Target, a DUF4440 domain-containing protein: METDNDKLQVLEVTRQLTLLLMIYKNVVEMNKILDPSFTLTHITGYVQSKEEWFSDIESERMKYYSCTEIKASVKIDGDKAIFVGQNLLDAQIWGTRNNWRLQQTMHLEKRNGKWIILKSVATTF

Starting design, a 92-residue minibinder: SGALKRRIVAALRERPDILPELEEIADEIEAAEDDAQIGRRLDDFVRAIDAAYDRGEITEHDHQTLQLVLIKLMAELKAQMREKAEQEAAAQ

The site comprises the target's strand residues Tyr46, Val47, Gln48, Ile93, Thr96, Arg97, Asn98 and Trp100, loop residues Ile43, Thr44, Arg61, Trp94 and Gly95, and helical Glu52 and Asp56. The binder meets it mainly with helix 4, assisted by helix 3. Every structure and binding outcome here is computed, not measured. Substitutions are always in the binder, and the starting design is the first running best.

## Mutant 1

Helix 4 receives tyrosine in place of Gln67, which lies against target Thr96 and Trp100 and hydrogen-bonds to target Asn98 and the Arg97 backbone. Our model estimates that this greatly diminishes binding. No reliable pose emerges; a bulky ring probably cannot reproduce the amide's hydrogen bonds.

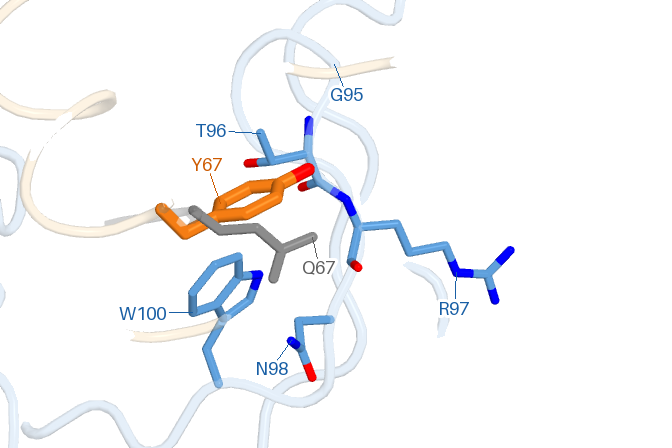
Tyrosine in place of Gln67, overlaid on the earlier pose near target Thr96, Arg97, Asn98 and Trp100, with the old side chain gray, the new orange and the target blue. These views use one predicted model apiece and draw its polar contacts as dashes; some don't hold up in repeat predictions, and the text doesn't count them.

## Mutant 2

Helix 4 takes proline in place of Leu68, methionine in place of Ile71 and glutamine in place of Arg82. On the target, Leu68 touches Trp100; Ile71 touches Thr44, Ile93, Trp94 and Thr96; and Arg82 engages Tyr46, Glu52 and the Val47 backbone. Under these substitutions, predicted affinity falls sharply, and the placement becomes uncertain. Proline may disrupt the helix, although its effect is not isolated.

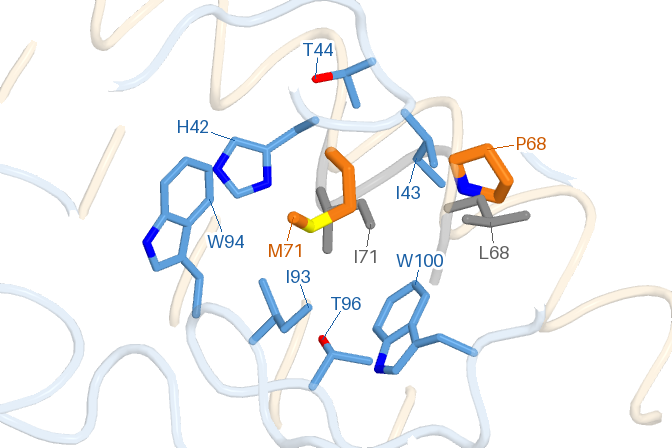
Methionine in place of Ile71 and proline in place of Leu68, near target Thr44, Ile93, Trp94 and Trp100.

## Mutant 3

This mutant has glutamate in place of helix 3's Asp43, which salt-bridges to target Arg61, and threonine in place of helix 4's Lys78, which rests on target Tyr46 and Trp94 and pairs with target Glu52 and Asp56. The combination is a large predicted loss for binding, with no dependable pose. Glutamate preserves its charge, so the short, neutral threonine is the likelier cause.

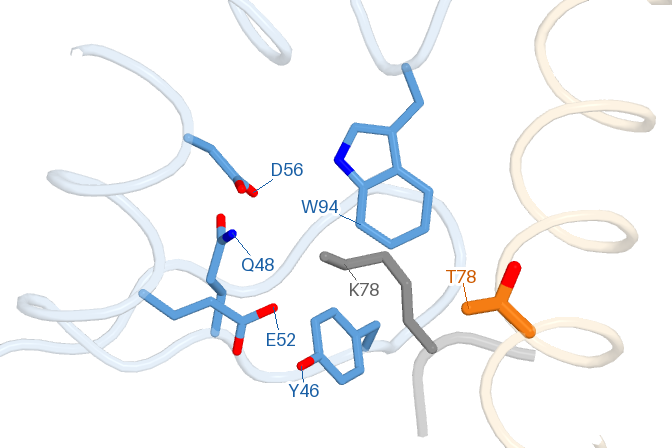
Threonine in place of Lys78, near target Tyr46, Glu52, Asp56 and Trp94.

## Mutant 4

The same salt-bridging positions take tyrosine in place of Asp43 and histidine in place of Lys78. Carrying both, the modelled complex appears far less stable than the running best. Its geometry is unresolved, plausibly because tyrosine lacks the negative charge and histidine is short and mostly neutral.

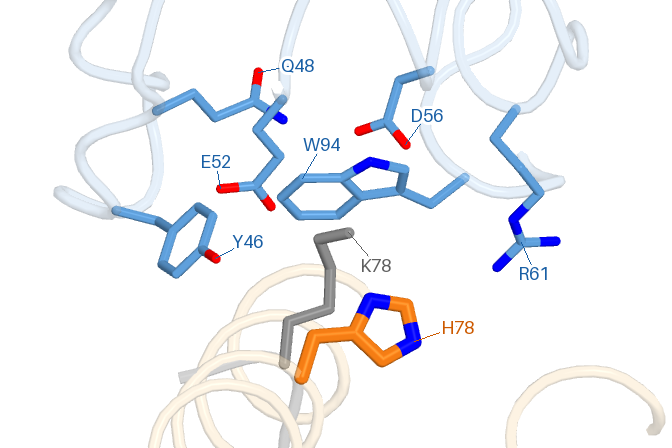
Histidine in place of Lys78, overlaid on the earlier pose near target Tyr46, Glu52, Asp56 and Trp94.

## Mutant 5

Helix 4 takes leucine in place of the hydrogen-bonding Gln67, arginine in place of Lys72, which grazes target Thr44, and leucine in place of Ala79, which meets target Tyr46. Our model estimates that these greatly weaken binding, and it settles on no pose. Lost hydrogen bonds at 67 or crowding at 79 could be responsible.

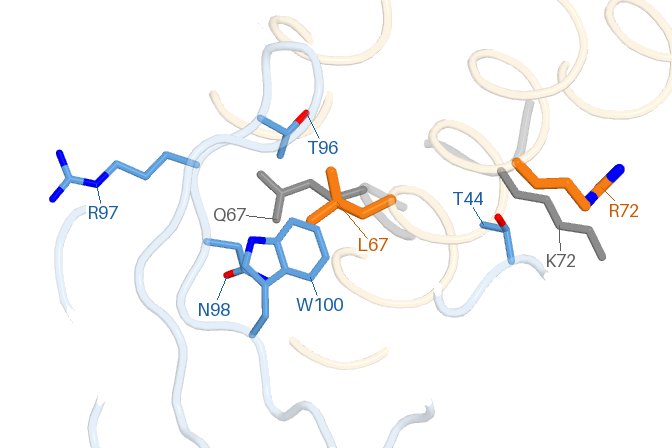
Leucine in place of Gln67 and arginine in place of Lys72, near target Thr44, Thr96, Asn98 and Trp100.

## Mutant 6

Helix 4 has tryptophan in place of Met74, which contacts target Trp94, and serine in place of Ala75, which sits against target Thr44, Tyr46 and Trp94. Under this pair, predicted affinity moves upward, and the mutant becomes the running best.

Both positions keep their partners, and Ser75 adds a hydrogen bond to target Thr44. Binder Val46 leaves target Thr96, and binder Gln64 leaves target Asn98. A broader aromatic surface, the new hydrogen bond or both may outweigh those losses.

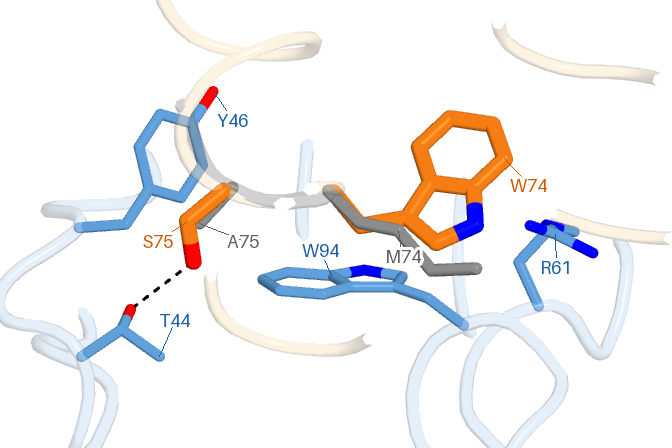
Serine in place of Ala75 and tryptophan in place of Met74, near target Thr44, Tyr46 and Trp94.

## Mutant 7

Here asparagine stands in place of Asp43, the partner of target Arg61, and glutamate in place of Trp74, the partner of target Trp94. Together they are a severe predicted loss for binding. No credible pose remains, perhaps because a salt bridge and aromatic packing are surrendered together.

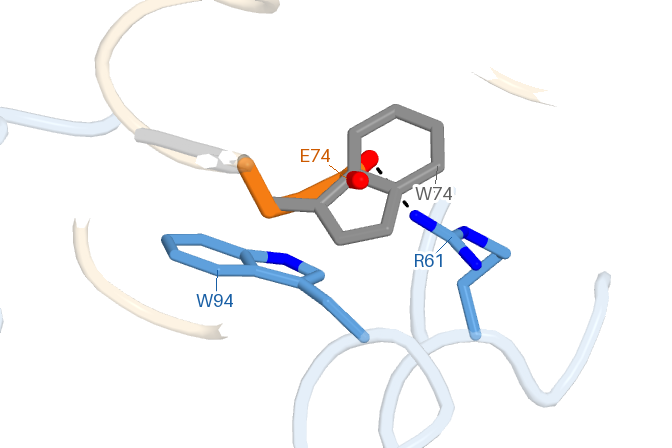
Glutamate in place of Trp74, near target Arg61 and Trp94.

## Mutant 8

Helix 2 receives arginine in place of Glu23, which has no persistent target contact. Carrying it, the modelled complex appears about as stable as the running best, and the substitution is not retained. Arg23 also stays clear of the target, which probably explains the tolerance, although binder Ile71 loses contact with target Thr44.

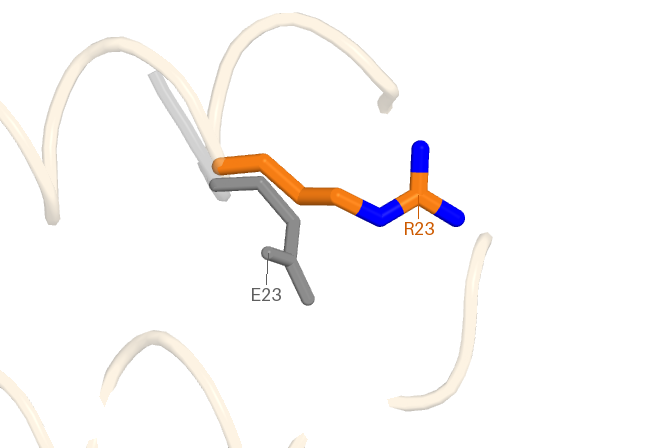
Arginine in place of Glu23, with no target residue near enough to draw.

## Mutant 9

The sole substitution is tyrosine in place of Lys78, which spans target Tyr46 and Trp94 and pairs with target Glu52 and Asp56. Our model estimates that binding drops steeply, and it finds no trustworthy pose. A ring might suit the aromatic neighbours, but it offers the acids no positive charge.

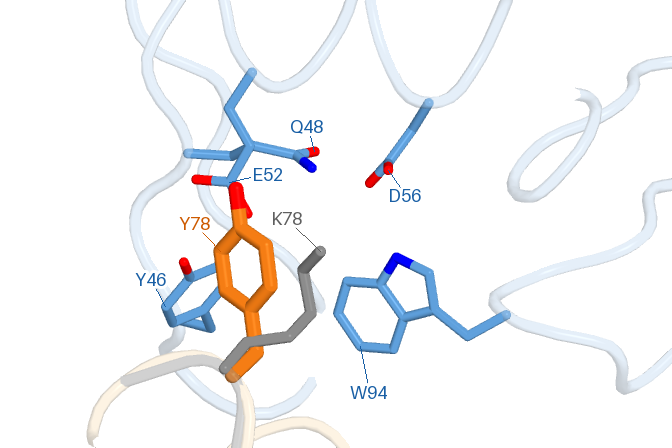
Tyrosine in place of Lys78, overlaid on the earlier pose near target Tyr46, Glu52, Asp56 and Trp94.

## Mutant 10

This mutant has serine in place of Lys72, now resting on target Thr44, and glutamine in place of Arg82, which contacts target Tyr46 and hydrogen-bonds to the target's Val47 backbone. Under these substitutions, computed affinity moves far downward, leaving the pose undefined. Glutamine may be too short to reach that backbone, though serine could also contribute.

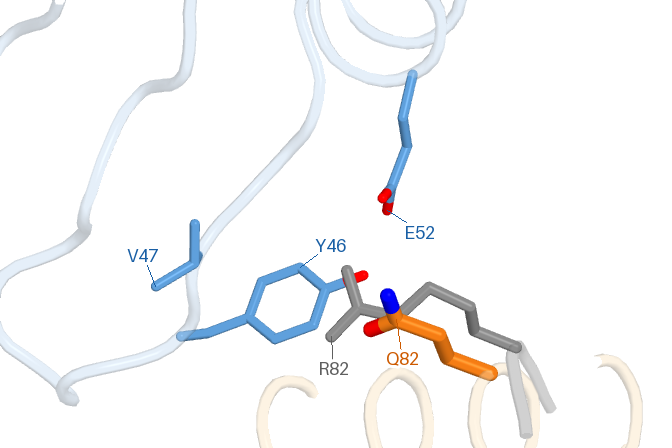
Glutamine in place of Arg82, near target Tyr46, Val47 and Glu52.

## Mutant 11

Helix 4 takes arginine in place of Lys78, the partner of target Tyr46, Trp94, Glu52 and Asp56. The substitution is a predicted gain for binding and joins the running best.

Arg78 keeps the packing and salt bridges, while approaching the like-charged target Arg61. Binder Ile71 loses target Thr44 and Thr96. The flat guanidinium group may suit the acids and rings in this background, but the contacts alone do not explain the gain.

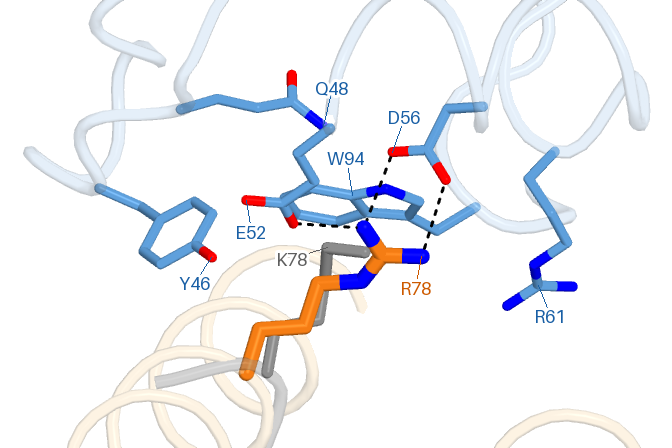
Arginine in place of Lys78, near target Tyr46, Glu52, Asp56, Arg61 and Trp94.

## Mutant 12

This mutant has phenylalanine in place of Arg82, which engages target Tyr46 and the Val47 backbone. Carrying it, the modelled complex appears less stable than the running best. Phe82 only brushes target Tyr46 and cannot donate the hydrogen bond, suggesting that reach and polarity matter more here than aromaticity.

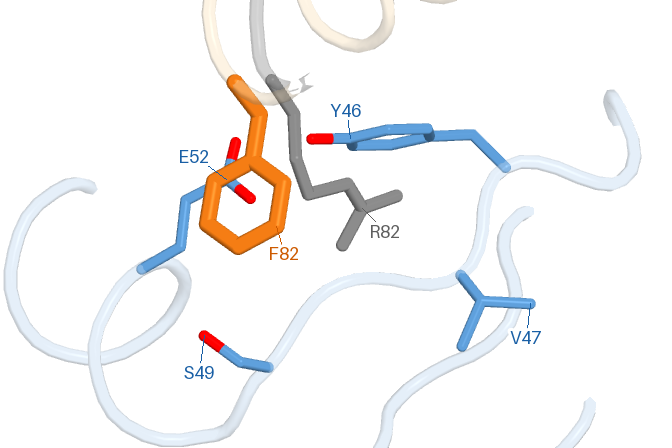
Phenylalanine in place of Arg82, near target Tyr46, Val47 and Glu52.

## Mutant 13

Helix 4 takes asparagine in place of Gln67, which hydrogen-bonds to target Arg97 and Asn98, and proline in place of Leu70, which lies on target Thr96. Our model estimates that these greatly reduce binding, with no convincing pose. The shorter amide may miss its partners, and proline may distort the helix.

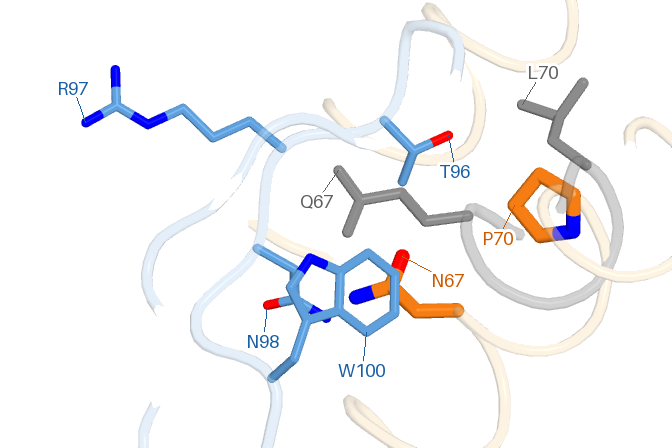
Asparagine in place of Gln67 and proline in place of Leu70, near target Thr96, Arg97, Asn98 and Trp100.

## Mutant 14

Here lysine stands in place of Ile71, now against target Ile93, Trp94 and Trp100, and methionine in place of Arg82, at target Tyr46 and Val47. Under this pair, predicted affinity drops heavily and the binder cannot be reliably placed. Plausibly, lysine brings charge into a hydrophobic patch while methionine forfeits the backbone hydrogen bond.

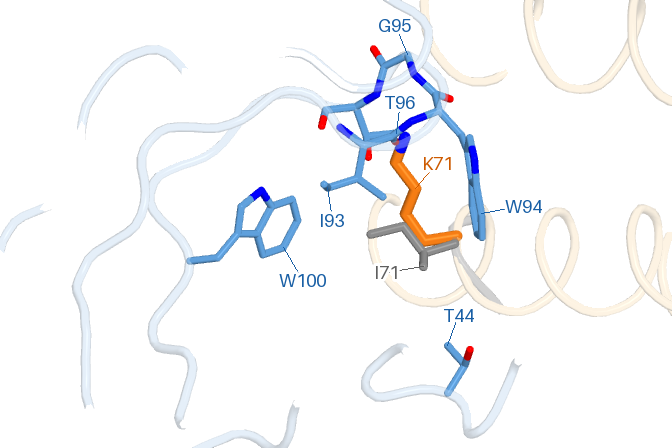
Lysine in place of Ile71, overlaid on the earlier pose near target Ile93, Trp94 and Trp100.

## Mutant 15

This mutant has arginine in place of helix 1's Lys5, which lacks lasting target contact, threonine in place of Lys72, on target Thr44, and lysine in place of the salt-bridging Arg78. The set is a predicted loss for binding.

Arg5 remains uninvolved, Thr72 scarcely reaches target Thr44, and Lys78 keeps the packing and salt bridges. Binder Ile71 trades target Ile93 and Trp94 for Thr44 and Thr96, and binder Gln67 leaves target Trp100. Reversing mutant 11's substitution may account for some of the loss.

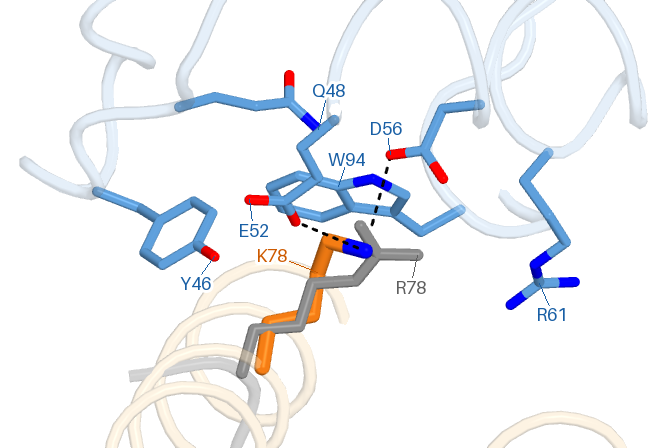
Lysine in place of Arg78, near target Tyr46, Glu52, Asp56, Arg61 and Trp94.

## Mutant 16

The only change is aspartate in place of Trp74, which lies against target Trp94. Carrying it, the modelled complex appears much less stable than the running best and has no settled pose. As with glutamate in mutant 7, an acid probably covers the target's indole poorly, despite target Arg61 nearby.

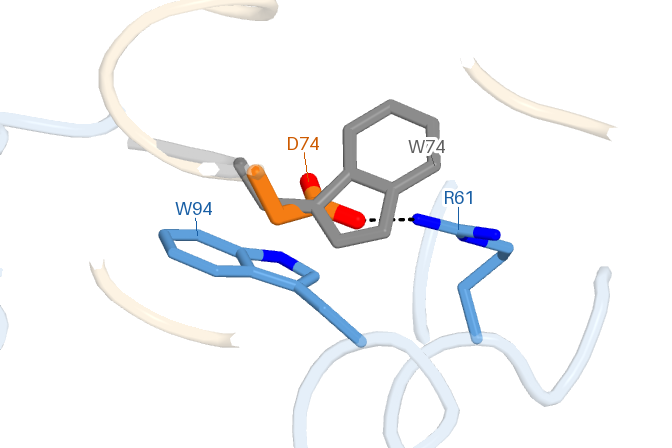
Aspartate in place of Trp74, near target Arg61 and Trp94.

## Mutant 17

This mutant combines asparagine in place of helix 3's Asp50, which has no consistent target contact, with lysine in place of Arg78, the partner of target Glu52 and Asp56. Our model estimates that binding is greatly diminished. Yet Lys78 retains the packing and salt bridges, and Asn50 merely grazes target Gly95, so the contacts leave the size of the loss unexplained.

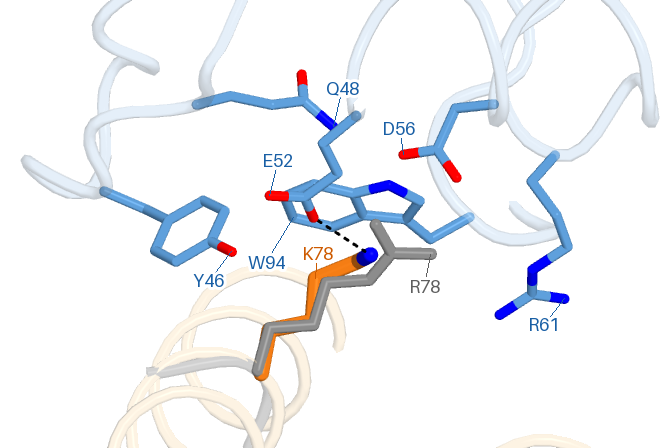
Lysine in place of Arg78, beside target Tyr46, Glu52, Asp56 and Trp94.

## Mutant 18

Helix 4 takes serine in place of Leu70, on target Thr96, threonine in place of Lys72, on target Thr44, and lysine in place of the salt-bridging Arg78. Under these substitutions, predicted affinity rises, and all are carried into the running best.

Ser70 and Thr72 only skim the target, while Lys78 keeps the salt bridges without closely approaching target Arg61. Binder Ile71 gains target Ile43, Thr44 and Thr96 but loses Trp94; binder Gln67 leaves target Trp100, and binder Val46 leaves target Gly95. The smaller Ser70 may let the helix settle differently, but this mutant also differs from mutant 15 at position 5, so serine's role is not isolated.

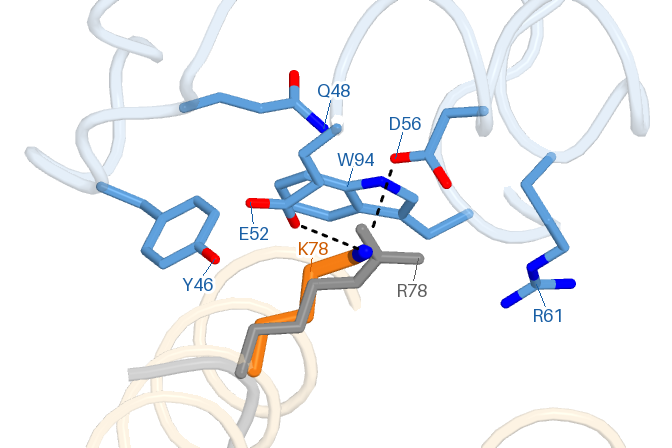
Lysine in place of Arg78, with target Tyr46, Glu52, Asp56, Arg61 and Trp94.

## Mutant 19

This mutant has glutamate in place of Asp43, paired with target Arg61, tryptophan in place of Lys78, paired with target Glu52 and Asp56, and tryptophan in place of Arg82, bonded to the target's Val47 backbone. The combination is a major predicted loss for binding, without a reliable pose. Bulky, neutral rings probably serve poorly where long, basic side chains reach polar partners.

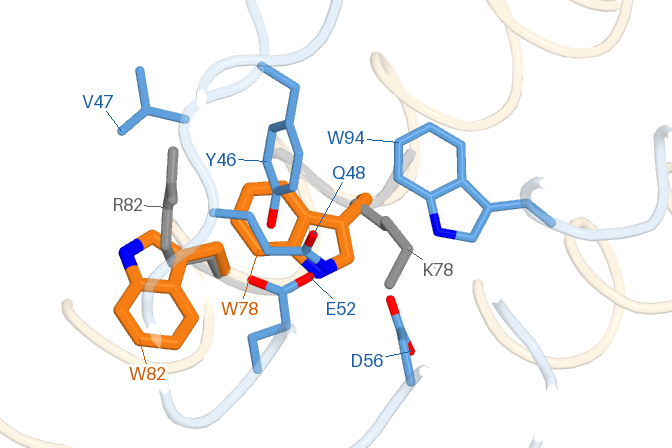
Tryptophan in place of both Lys78 and Arg82, overlaid on the earlier pose near target Tyr46, Val47, Glu52 and Asp56.

## The final design and the target's preferences

Mutant 18 is the best overall, with a confidently modelled interface and predicted binding far above that of the starting design. It differs from the start at Ser70, Thr72, Trp74 and Ser75.

Final sequence: SGALKRRIVAALRERPDILPELEEIADEIEAAEDDAQIGRRLDDFVRAIDAAYDRGEITEHDHQTLQLVSITLWSELKAQMREKAEQEAAAQ

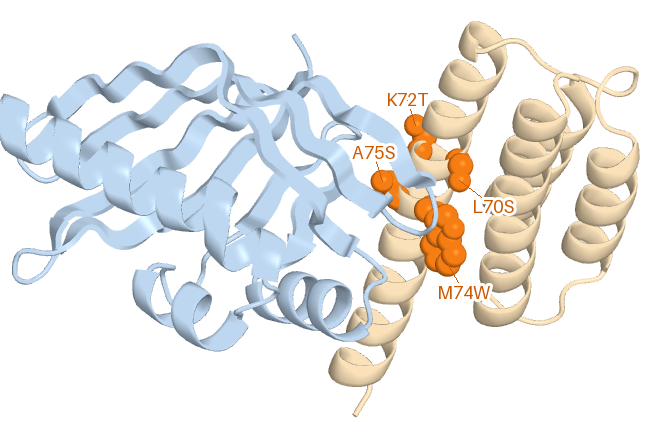
The final complex, with the target pale blue, the binder pale orange and side chains that differ from the start as orange spheres.

The predictions favor a helix 4 with a hydrophobic centre flanked by polar anchors. At the centre, binder Ile71 covers target Ile43, Thr44, Thr96 and Trp100, and binder Trp74 meets target Trp94. The small Ser75 hydrogen-bonds to target Thr44, and Ala79 fits against target Tyr46. Trp74 and Ser75 are supported only as a pair.

On one flank, the predictions favor glutamine at 67, bonding to target Asn98 and the Arg97 backbone. On the other, they favor a long, positive side chain at 78 for target Glu52 and Asp56, with lysine or arginine preferred according to background, and arginine at 82 for the target's Val47 backbone. Helix 3's Asp43 pairs with target Arg61, although it is never varied alone.

Single substitutions argue against tyrosine at 67 or 78, aspartate at 74 and phenylalanine at 82. Combined mutants also caution, less directly, against proline within helix 4, charge at 71 and other neutral residues at 78 or 82.